# Designing a nanobody against a Bacillaceae single-stranded DNA-binding protein

The target is single-stranded DNA-binding protein from Bacillaceae: MLNQVTLIGRLTKDPDLMFTNSGVAYVKLFLAVQRPFKNNEGVNDVDFIPCTIWRKRAENTANYCHKGSLVAVTGRIQIRQFTNKEEEKVFVTEVVGEDLRFLKLESSRRQQEQKQQQTANQTP

The starting nanobody, numbered sequentially along its chain: EVQLVESGGGLVQAGGSLRLSCVASGIISGNSALAWYRQPPGNERDWVATIHKTKTFYADSVKGRFTVSRDNAKNTLYLQMNSLEPEDTATYYCWDFSNDIWGQGTLVTVSS

A model of the two together, with the target as the first chain:
């Protein structure tokens, strides 16, 4: 059986490392994924896809990503079911991330390093 | 390679306190999540507490009695254990999430 998804998008918030009651590390995040077409307003709509990253990858995500980080998430779709206040069954679709890769632009890192050097040299 | 060494275990009466230390032999990133686990006699390892950056997390069984902290300058993780109960008897281990490295453990025995 096959259940696999790959997404490229940006984090909507700084990721926070969390732990279950049994000590398992995780991060819950929304991945902003732009649709490849414009709507009637001339704007590409964005889907906010809920993802859960577990264990070591969660720690790496929390340590090295921030709001706006561009990442690739590979994983599987999981459907969770719970009963709401009105006793109706609610189904929530989420991605369980099996891998997360930082998609860094080399120029961005070099620009930050150059700014730090320039600031240090210009500081009295 | 980084190695972790726990200390501070021993025999203590119920209601007493102990402070455990875990010293790293190498540099541990300030961003590494560090945790305490314990293994009661004849049982599996159970999570106790985790610290990541400034956030701390505790198992329900130790909340309000145990405090985890770290001193990055000394490369040391601490566990302050108060109001100890016989059920807290275990070998306590520290764990570095980033490197998947465990210490050798320190035995804590809480007598009635």

All structures and changes in binding here come from computation, not from measurement.

Trial 1. What follows from changing the binder's phenylalanine 57 to methionine, in CDR2? Result: The variant ranks worse, so the starting design remains the parent sequence, on which the next trial is built. Neither design can be placed reliably on the target, leaving no contacts to explain the difference.

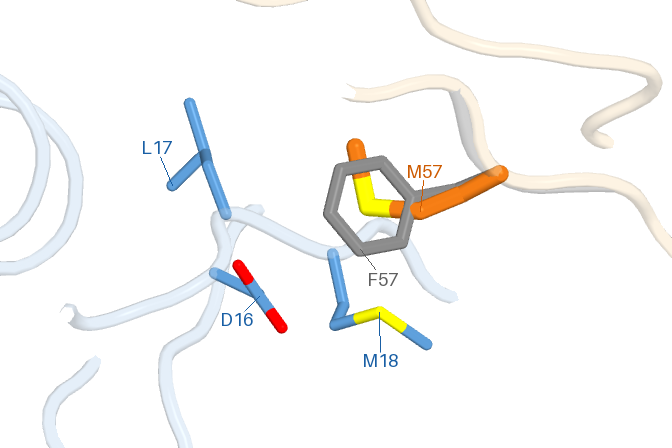
Phenylalanine 57 to methionine near target Asp16, Leu17 and Met18, with the old binder laid onto the new pose (old side chain gray, new orange, target residues blue). Each close-up shows one of several predicted models, with close polar atoms joined by dashes; the text goes by what most predictions agree on, which may be fewer bonds.

Trial 2. How does asparagine 31 to leucine, in CDR1, fare? Result: It is predicted to improve binding and enters the parent sequence. A well-defined complex now appears, in which Leu31 lies against Asn63 and Tyr64 of a target helix and hydrogen-bonds to Asn63 through its backbone. These contacts alone do not establish why leucine helps.

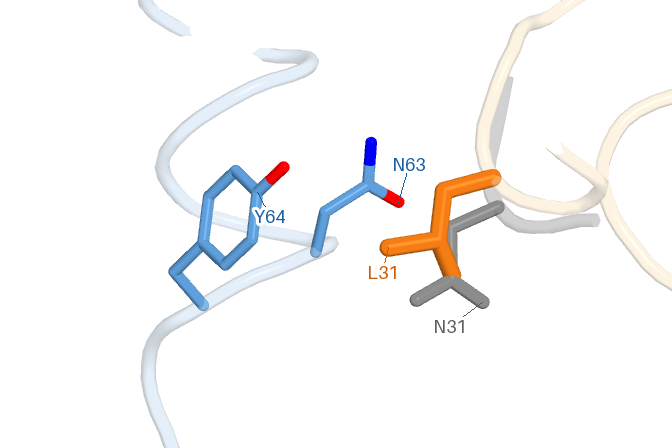
Asparagine 31 to leucine, beside target Asn63 and Tyr64.

Trial 3. What does phenylalanine 97 to tyrosine do in CDR3? Result: It ranks about the same and is not kept. Both rings touch target Ala25, Arg55 and Glu59, while tyrosine trades contact with Lys56 for Phe19. The added hydroxyl brings no evident advantage.

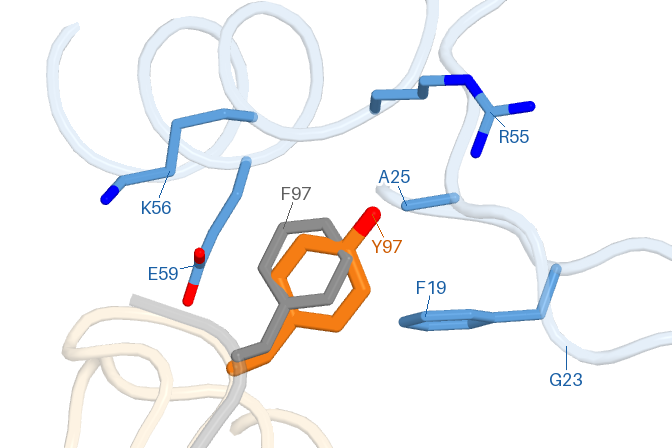
Phenylalanine 97 to tyrosine, among target Phe19, Ala25, Arg55, Lys56 and Glu59.

Trial 4. What is the effect of serine 32 to arginine, in CDR1? Result: The replacement is computed to be unfavorable. Ser32 only grazes target Glu59, and although arginine could in principle pair with that carboxylate, the variant has no reliable placement. The long side chain may not fit.

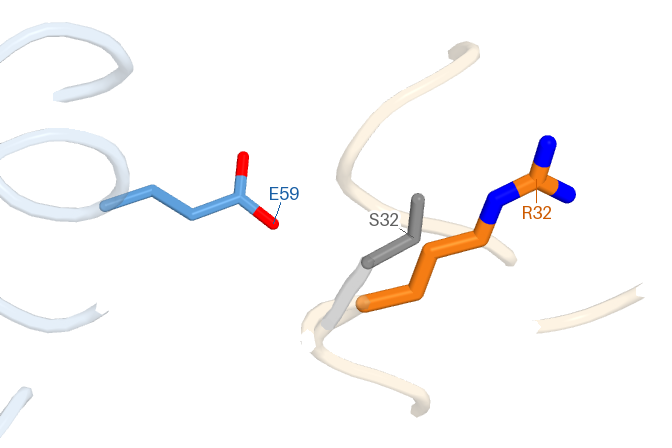
Serine 32 to arginine, near target Glu59.

Trial 5. How does phenylalanine 57 to tryptophan compare with the parent sequence? Result: It underperforms in silico. Phe57 rests on Met18 and Phe19, hydrophobic residues of a target strand. With tryptophan the binding mode becomes uncertain, perhaps because the double ring is too large.

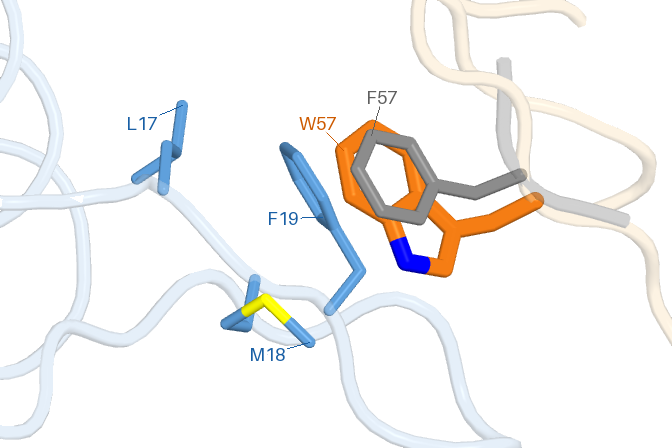
Phenylalanine 57 to tryptophan, beside target Leu17, Met18 and Phe19.

Trial 6. What about phenylalanine 57 to tyrosine? Result: The variant is expected to be a weaker binder. The packing against target Met18 and Phe19 gives way to a poorly defined complex, suggesting that a polar hydroxyl is unwelcome on this hydrophobic patch.

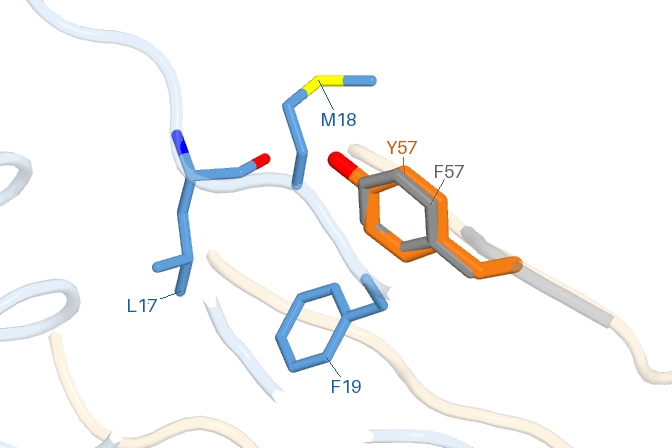
Phenylalanine 57 to tyrosine, laid onto the earlier pose near target Leu17, Met18 and Phe19.

Trial 7. Where does phenylalanine 57 to leucine rank? Result: It is about level with the parent sequence, which keeps Phe57. Leucine holds target Met18 but loses Phe19. Elsewhere, binder Ala33 gains target Phe19 and loses its backbone hydrogen bond to Glu59, binder His52 gains packing against target Ala62 and Asn63, and binder Trp47 leaves target Asn21 and Ser22. Gains and losses appear to cancel.

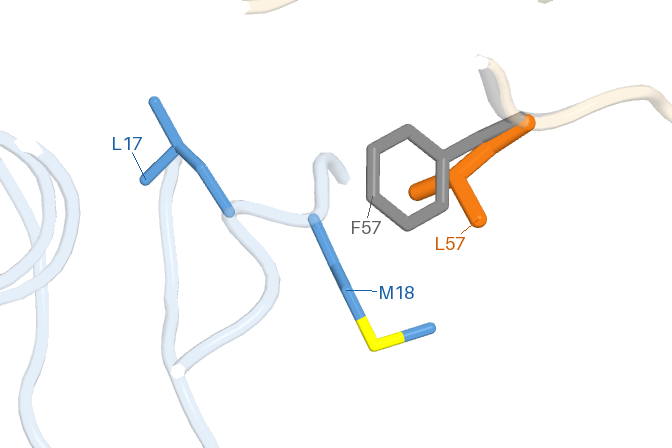
Phenylalanine 57 to leucine near target Leu17 and Met18, with the old binder laid onto the new pose.

Trial 8. What comes of changing leucine 31 to lysine? Result: Predicted binding is essentially unchanged, and Leu31 stays. Lysine loses target Tyr64 but retains both the packing and the backbone hydrogen bond with Asn63, so the Tyr64 contact seems dispensable.

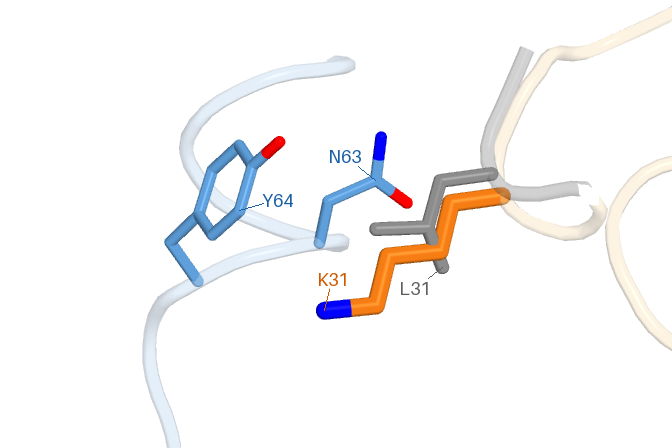
Leucine 31 to lysine, beside target Asn63 and Tyr64.

Trial 9. How does threonine 50 to serine, in CDR2, fare? Result: It outperforms the parent sequence in silico and is carried forward. Both residues touch target Phe19, so the contacts do not explain the gain. Removing threonine's methyl group may let the target's ring sit more comfortably.

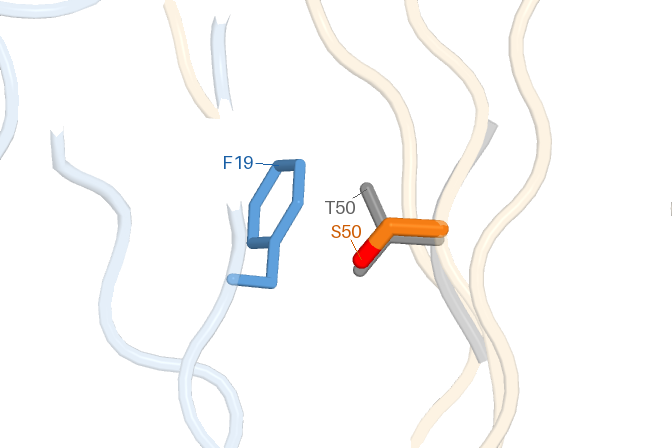
Threonine 50 to serine, next to target Phe19.

Trial 10. What does histidine 52 to aspartate do in CDR2? Result: It is predicted to impair binding severely. His52 lies against target Leu17 and hydrogen-bonds to Asn63, whereas the variant finds no convincing placement. Aspartate is shorter and negatively charged, probably a poor match for a leucine neighbor.

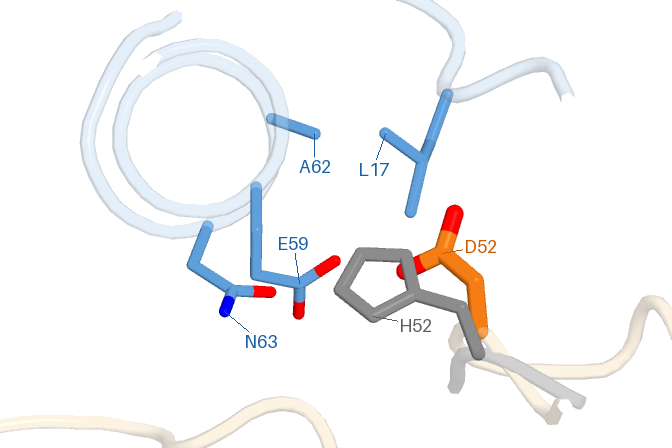
Histidine 52 to aspartate, among target Leu17, Glu59, Ala62 and Asn63.

Trial 11. What is the effect of serine 98 to glycine, in CDR3? Result: The replacement is computed to be roughly neutral and is not adopted. The hydrogen bond to target Glu59 disappears with the hydroxyl, while the backbone bond to Lys56 persists. The side chain apparently adds little.

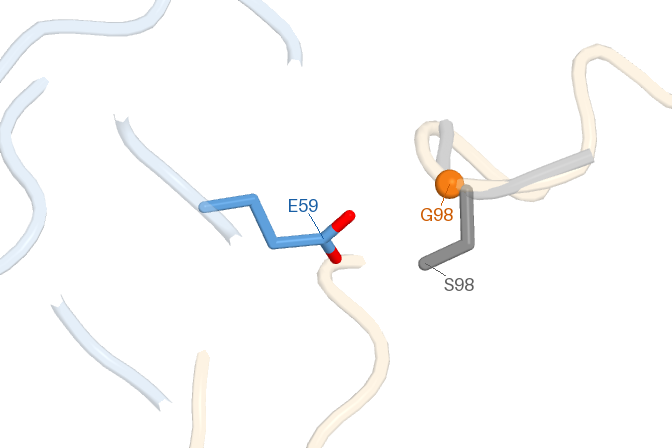
Serine 98 to glycine, near target Glu59.

Trial 12. Where does histidine 52 to asparagine rank? Result: It ranks far worse. Histidine's contacts with target Leu17 and Asn63 again give way to an uncertain complex. Because asparagine is neutral, charge alone is unlikely to explain the aspartate result; the ring's reach or shape may matter.

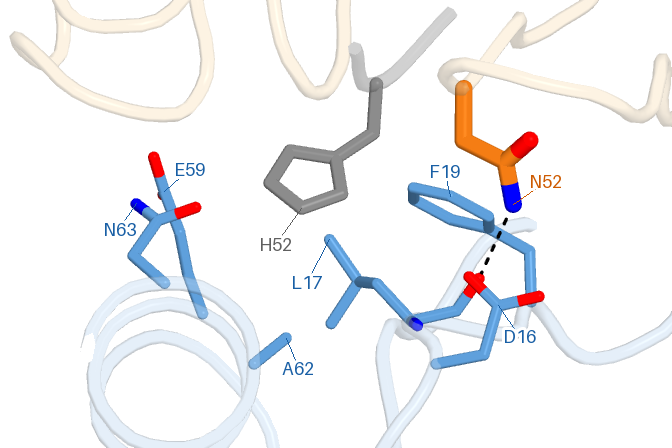
Histidine 52 to asparagine, among target residues including Leu17, Glu59, Ala62 and Asn63.

Trial 13. What follows from changing phenylalanine 97 to leucine? Result: The variant is expected to be a much stronger binder and becomes the parent sequence. Leucine keeps target Arg55 and Glu59 while giving up Ala25 and Lys56, and the binder's framework Tyr37 gains a hydrogen bond to the backbone of target Gly23. A smaller side chain may let the framework settle against that loop.

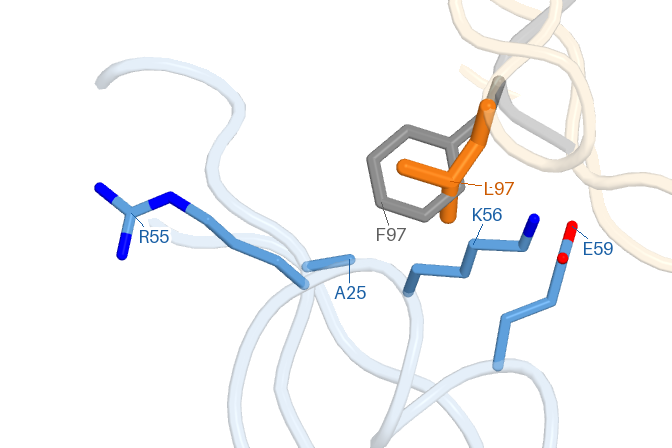
Phenylalanine 97 to leucine, among target Ala25, Arg55, Lys56 and Glu59.

Trial 14. What about serine 32 to asparagine? Result: The two perform alike in silico, so Ser32 stays. Asparagine, like serine, only brushes target Glu59, and new packing of binder Ala33 against that glutamate brings no clear benefit. A modest polar side chain seems to fit where arginine does not.

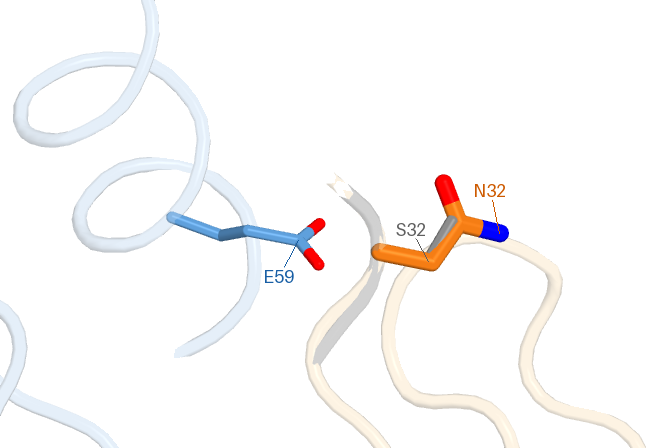
Serine 32 to asparagine, near target Glu59.

Trial 15. How does phenylalanine 57 to leucine fare in the current parent sequence? Result: It is computed to be strongly unfavorable. Leucine again keeps target Met18 and loses Phe19, and binder Trp47 loses target Ser22. New packing of binder Tyr37 against target Gly23, and of binder His52 against target Ala62, evidently does not compensate. Ser50 and Leu97 have both arrived since the neutral result of trial 7, so neither can be singled out as the cause.

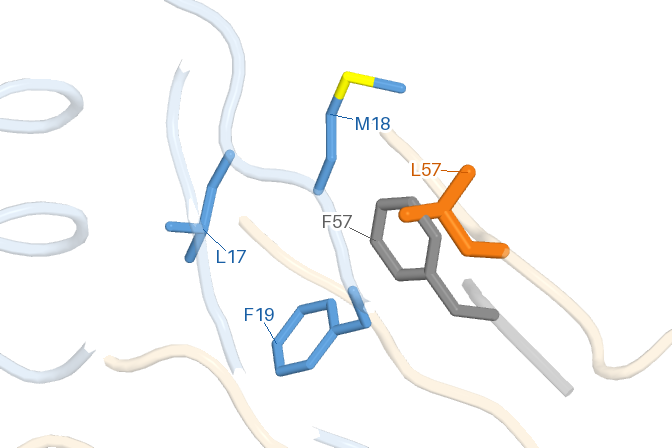
Phenylalanine 57 to leucine, beside target Leu17, Met18 and Phe19.

Trial 16. What comes of changing leucine 97 to tryptophan? Result: The variant underperforms by a wide margin in silico. Leu97 fits against target Arg55 and Glu59, but tryptophan leaves the binder without a dependable placement. Together with the phenylalanine and tyrosine results, this suggests limited room.

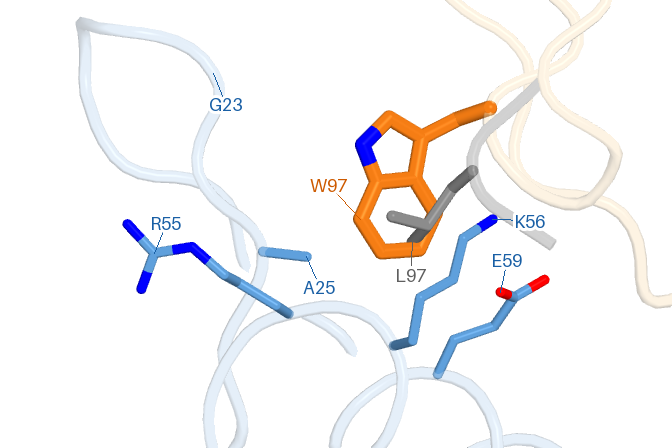
Leucine 97 to tryptophan, among target Gly23, Ala25, Arg55, Lys56 and Glu59.

Trial 17. What does lysine 53 to tyrosine do in CDR2? Result: It is predicted to impair binding. Lys53 hydrogen-bonds to the backbone of target Ala62, while tyrosine makes no lasting contact with the target. An amine on a flexible chain probably reaches that backbone more easily than a hydroxyl on a rigid ring.

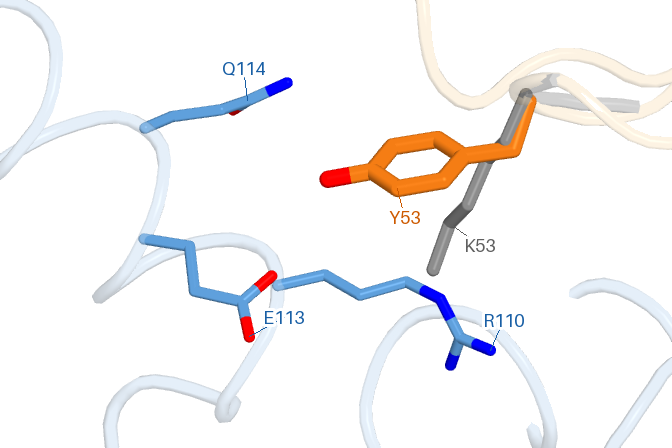
Lysine 53 to tyrosine with target Arg110, Glu113 and Gln114, the old binder laid onto the new pose.

Trial 18. How does histidine 52 to glutamine compare with the parent sequence? Result: It ranks far worse. Yet glutamine preserves the packing against target Leu17 and the hydrogen bond to Asn63, and binder Ala33 and Phe57 gain packing against target Glu59 and Leu17, respectively. The contacts do not account for the loss, though a flexible glutamine may cost more to hold in place than histidine.

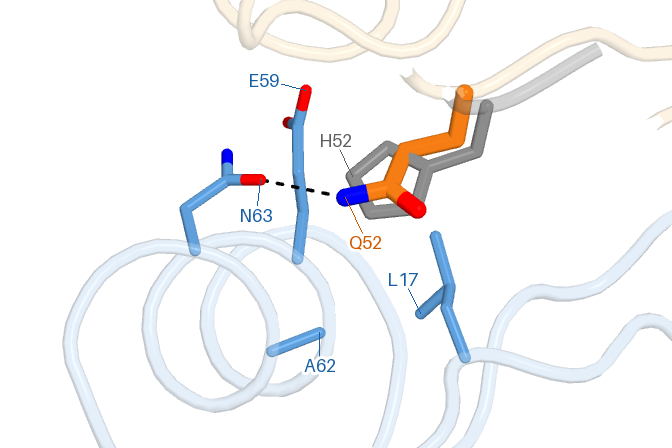
Histidine 52 to glutamine, among target Leu17, Glu59, Ala62 and Asn63.

Trial 19. What is the effect of leucine 31 to glycine? Result: Predicted binding hardly moves, and Leu31 is retained. Glycine loses the packing against target Asn63 and Tyr64 but keeps the backbone hydrogen bond, while binder Lys53 now leans on Asn63. The gain in trial 2 may therefore owe more to removing asparagine than to adding leucine.

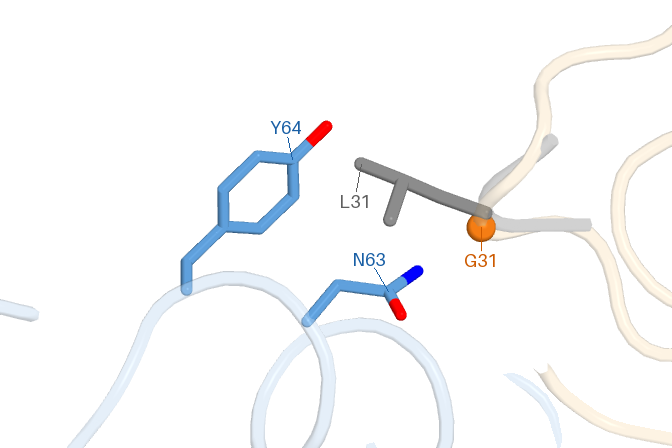
Leucine 31 to glycine, beside target Asn63 and Tyr64.

The best design combines asparagine 31 to leucine, threonine 50 to serine and phenylalanine 97 to leucine. It ranks far better than the start and has a confidently modelled interface.

Its sequence: EVQLVESGGGLVQAGGSLRLSCVASGIISGLSALAWYRQPPGNERDWVASIHKTKTFYADSVKGRFTVSRDNAKNTLYLQMNSLEPEDTATYYCWDLSNDIWGQGTLVTVSS

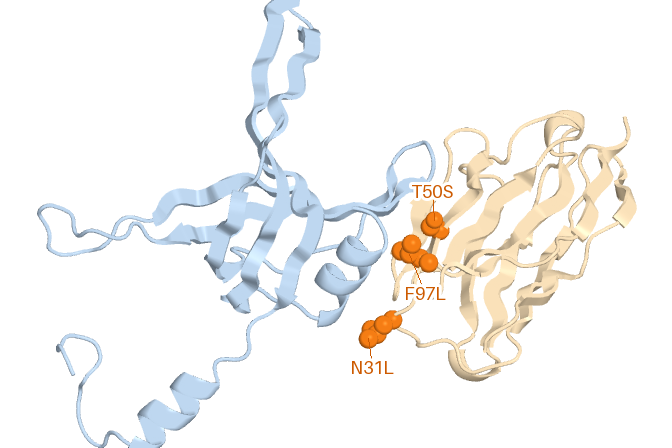
The final complex, with the target pale blue, the binder pale orange and the side chains that differ from the start as orange spheres.

The predictions favor a binder that spans two parts of the target: the stretch from Asp16 to Gly23, and Arg55 with the helix that follows it. On the first, binder Phe57 covers target Met18 and Phe19, with a small serine preferred to threonine at position 50. From the binder's framework, Trp47 lies across target Phe19, Asn21, Ser22 and Gly23, and Tyr37 bonds to the Gly23 backbone. In CDR2, Lys55 forms a salt bridge with target Asp16. Positions 37, 47 and 55 are not tested by replacement.

Along the helix, the predictions favor histidine at binder position 52, bridging target Leu17 and Asn63, lysine at 53, reaching the backbone of target Ala62, and leucine rather than an aromatic residue at 97, against target Arg55 and Glu59. Binder positions 31, 33 and 98 supply backbone hydrogen bonds, and both 31 and 98 tolerate glycine.

The computed outcomes argue against asparagine at 31, arginine at 32, tyrosine at 53, tryptophan at 97, and aspartate, asparagine or glutamine at 52. At 57 they favor keeping phenylalanine: methionine, tryptophan and tyrosine all rank worse, and leucine, tolerated in an earlier parent sequence, is predicted to be very costly in the final one.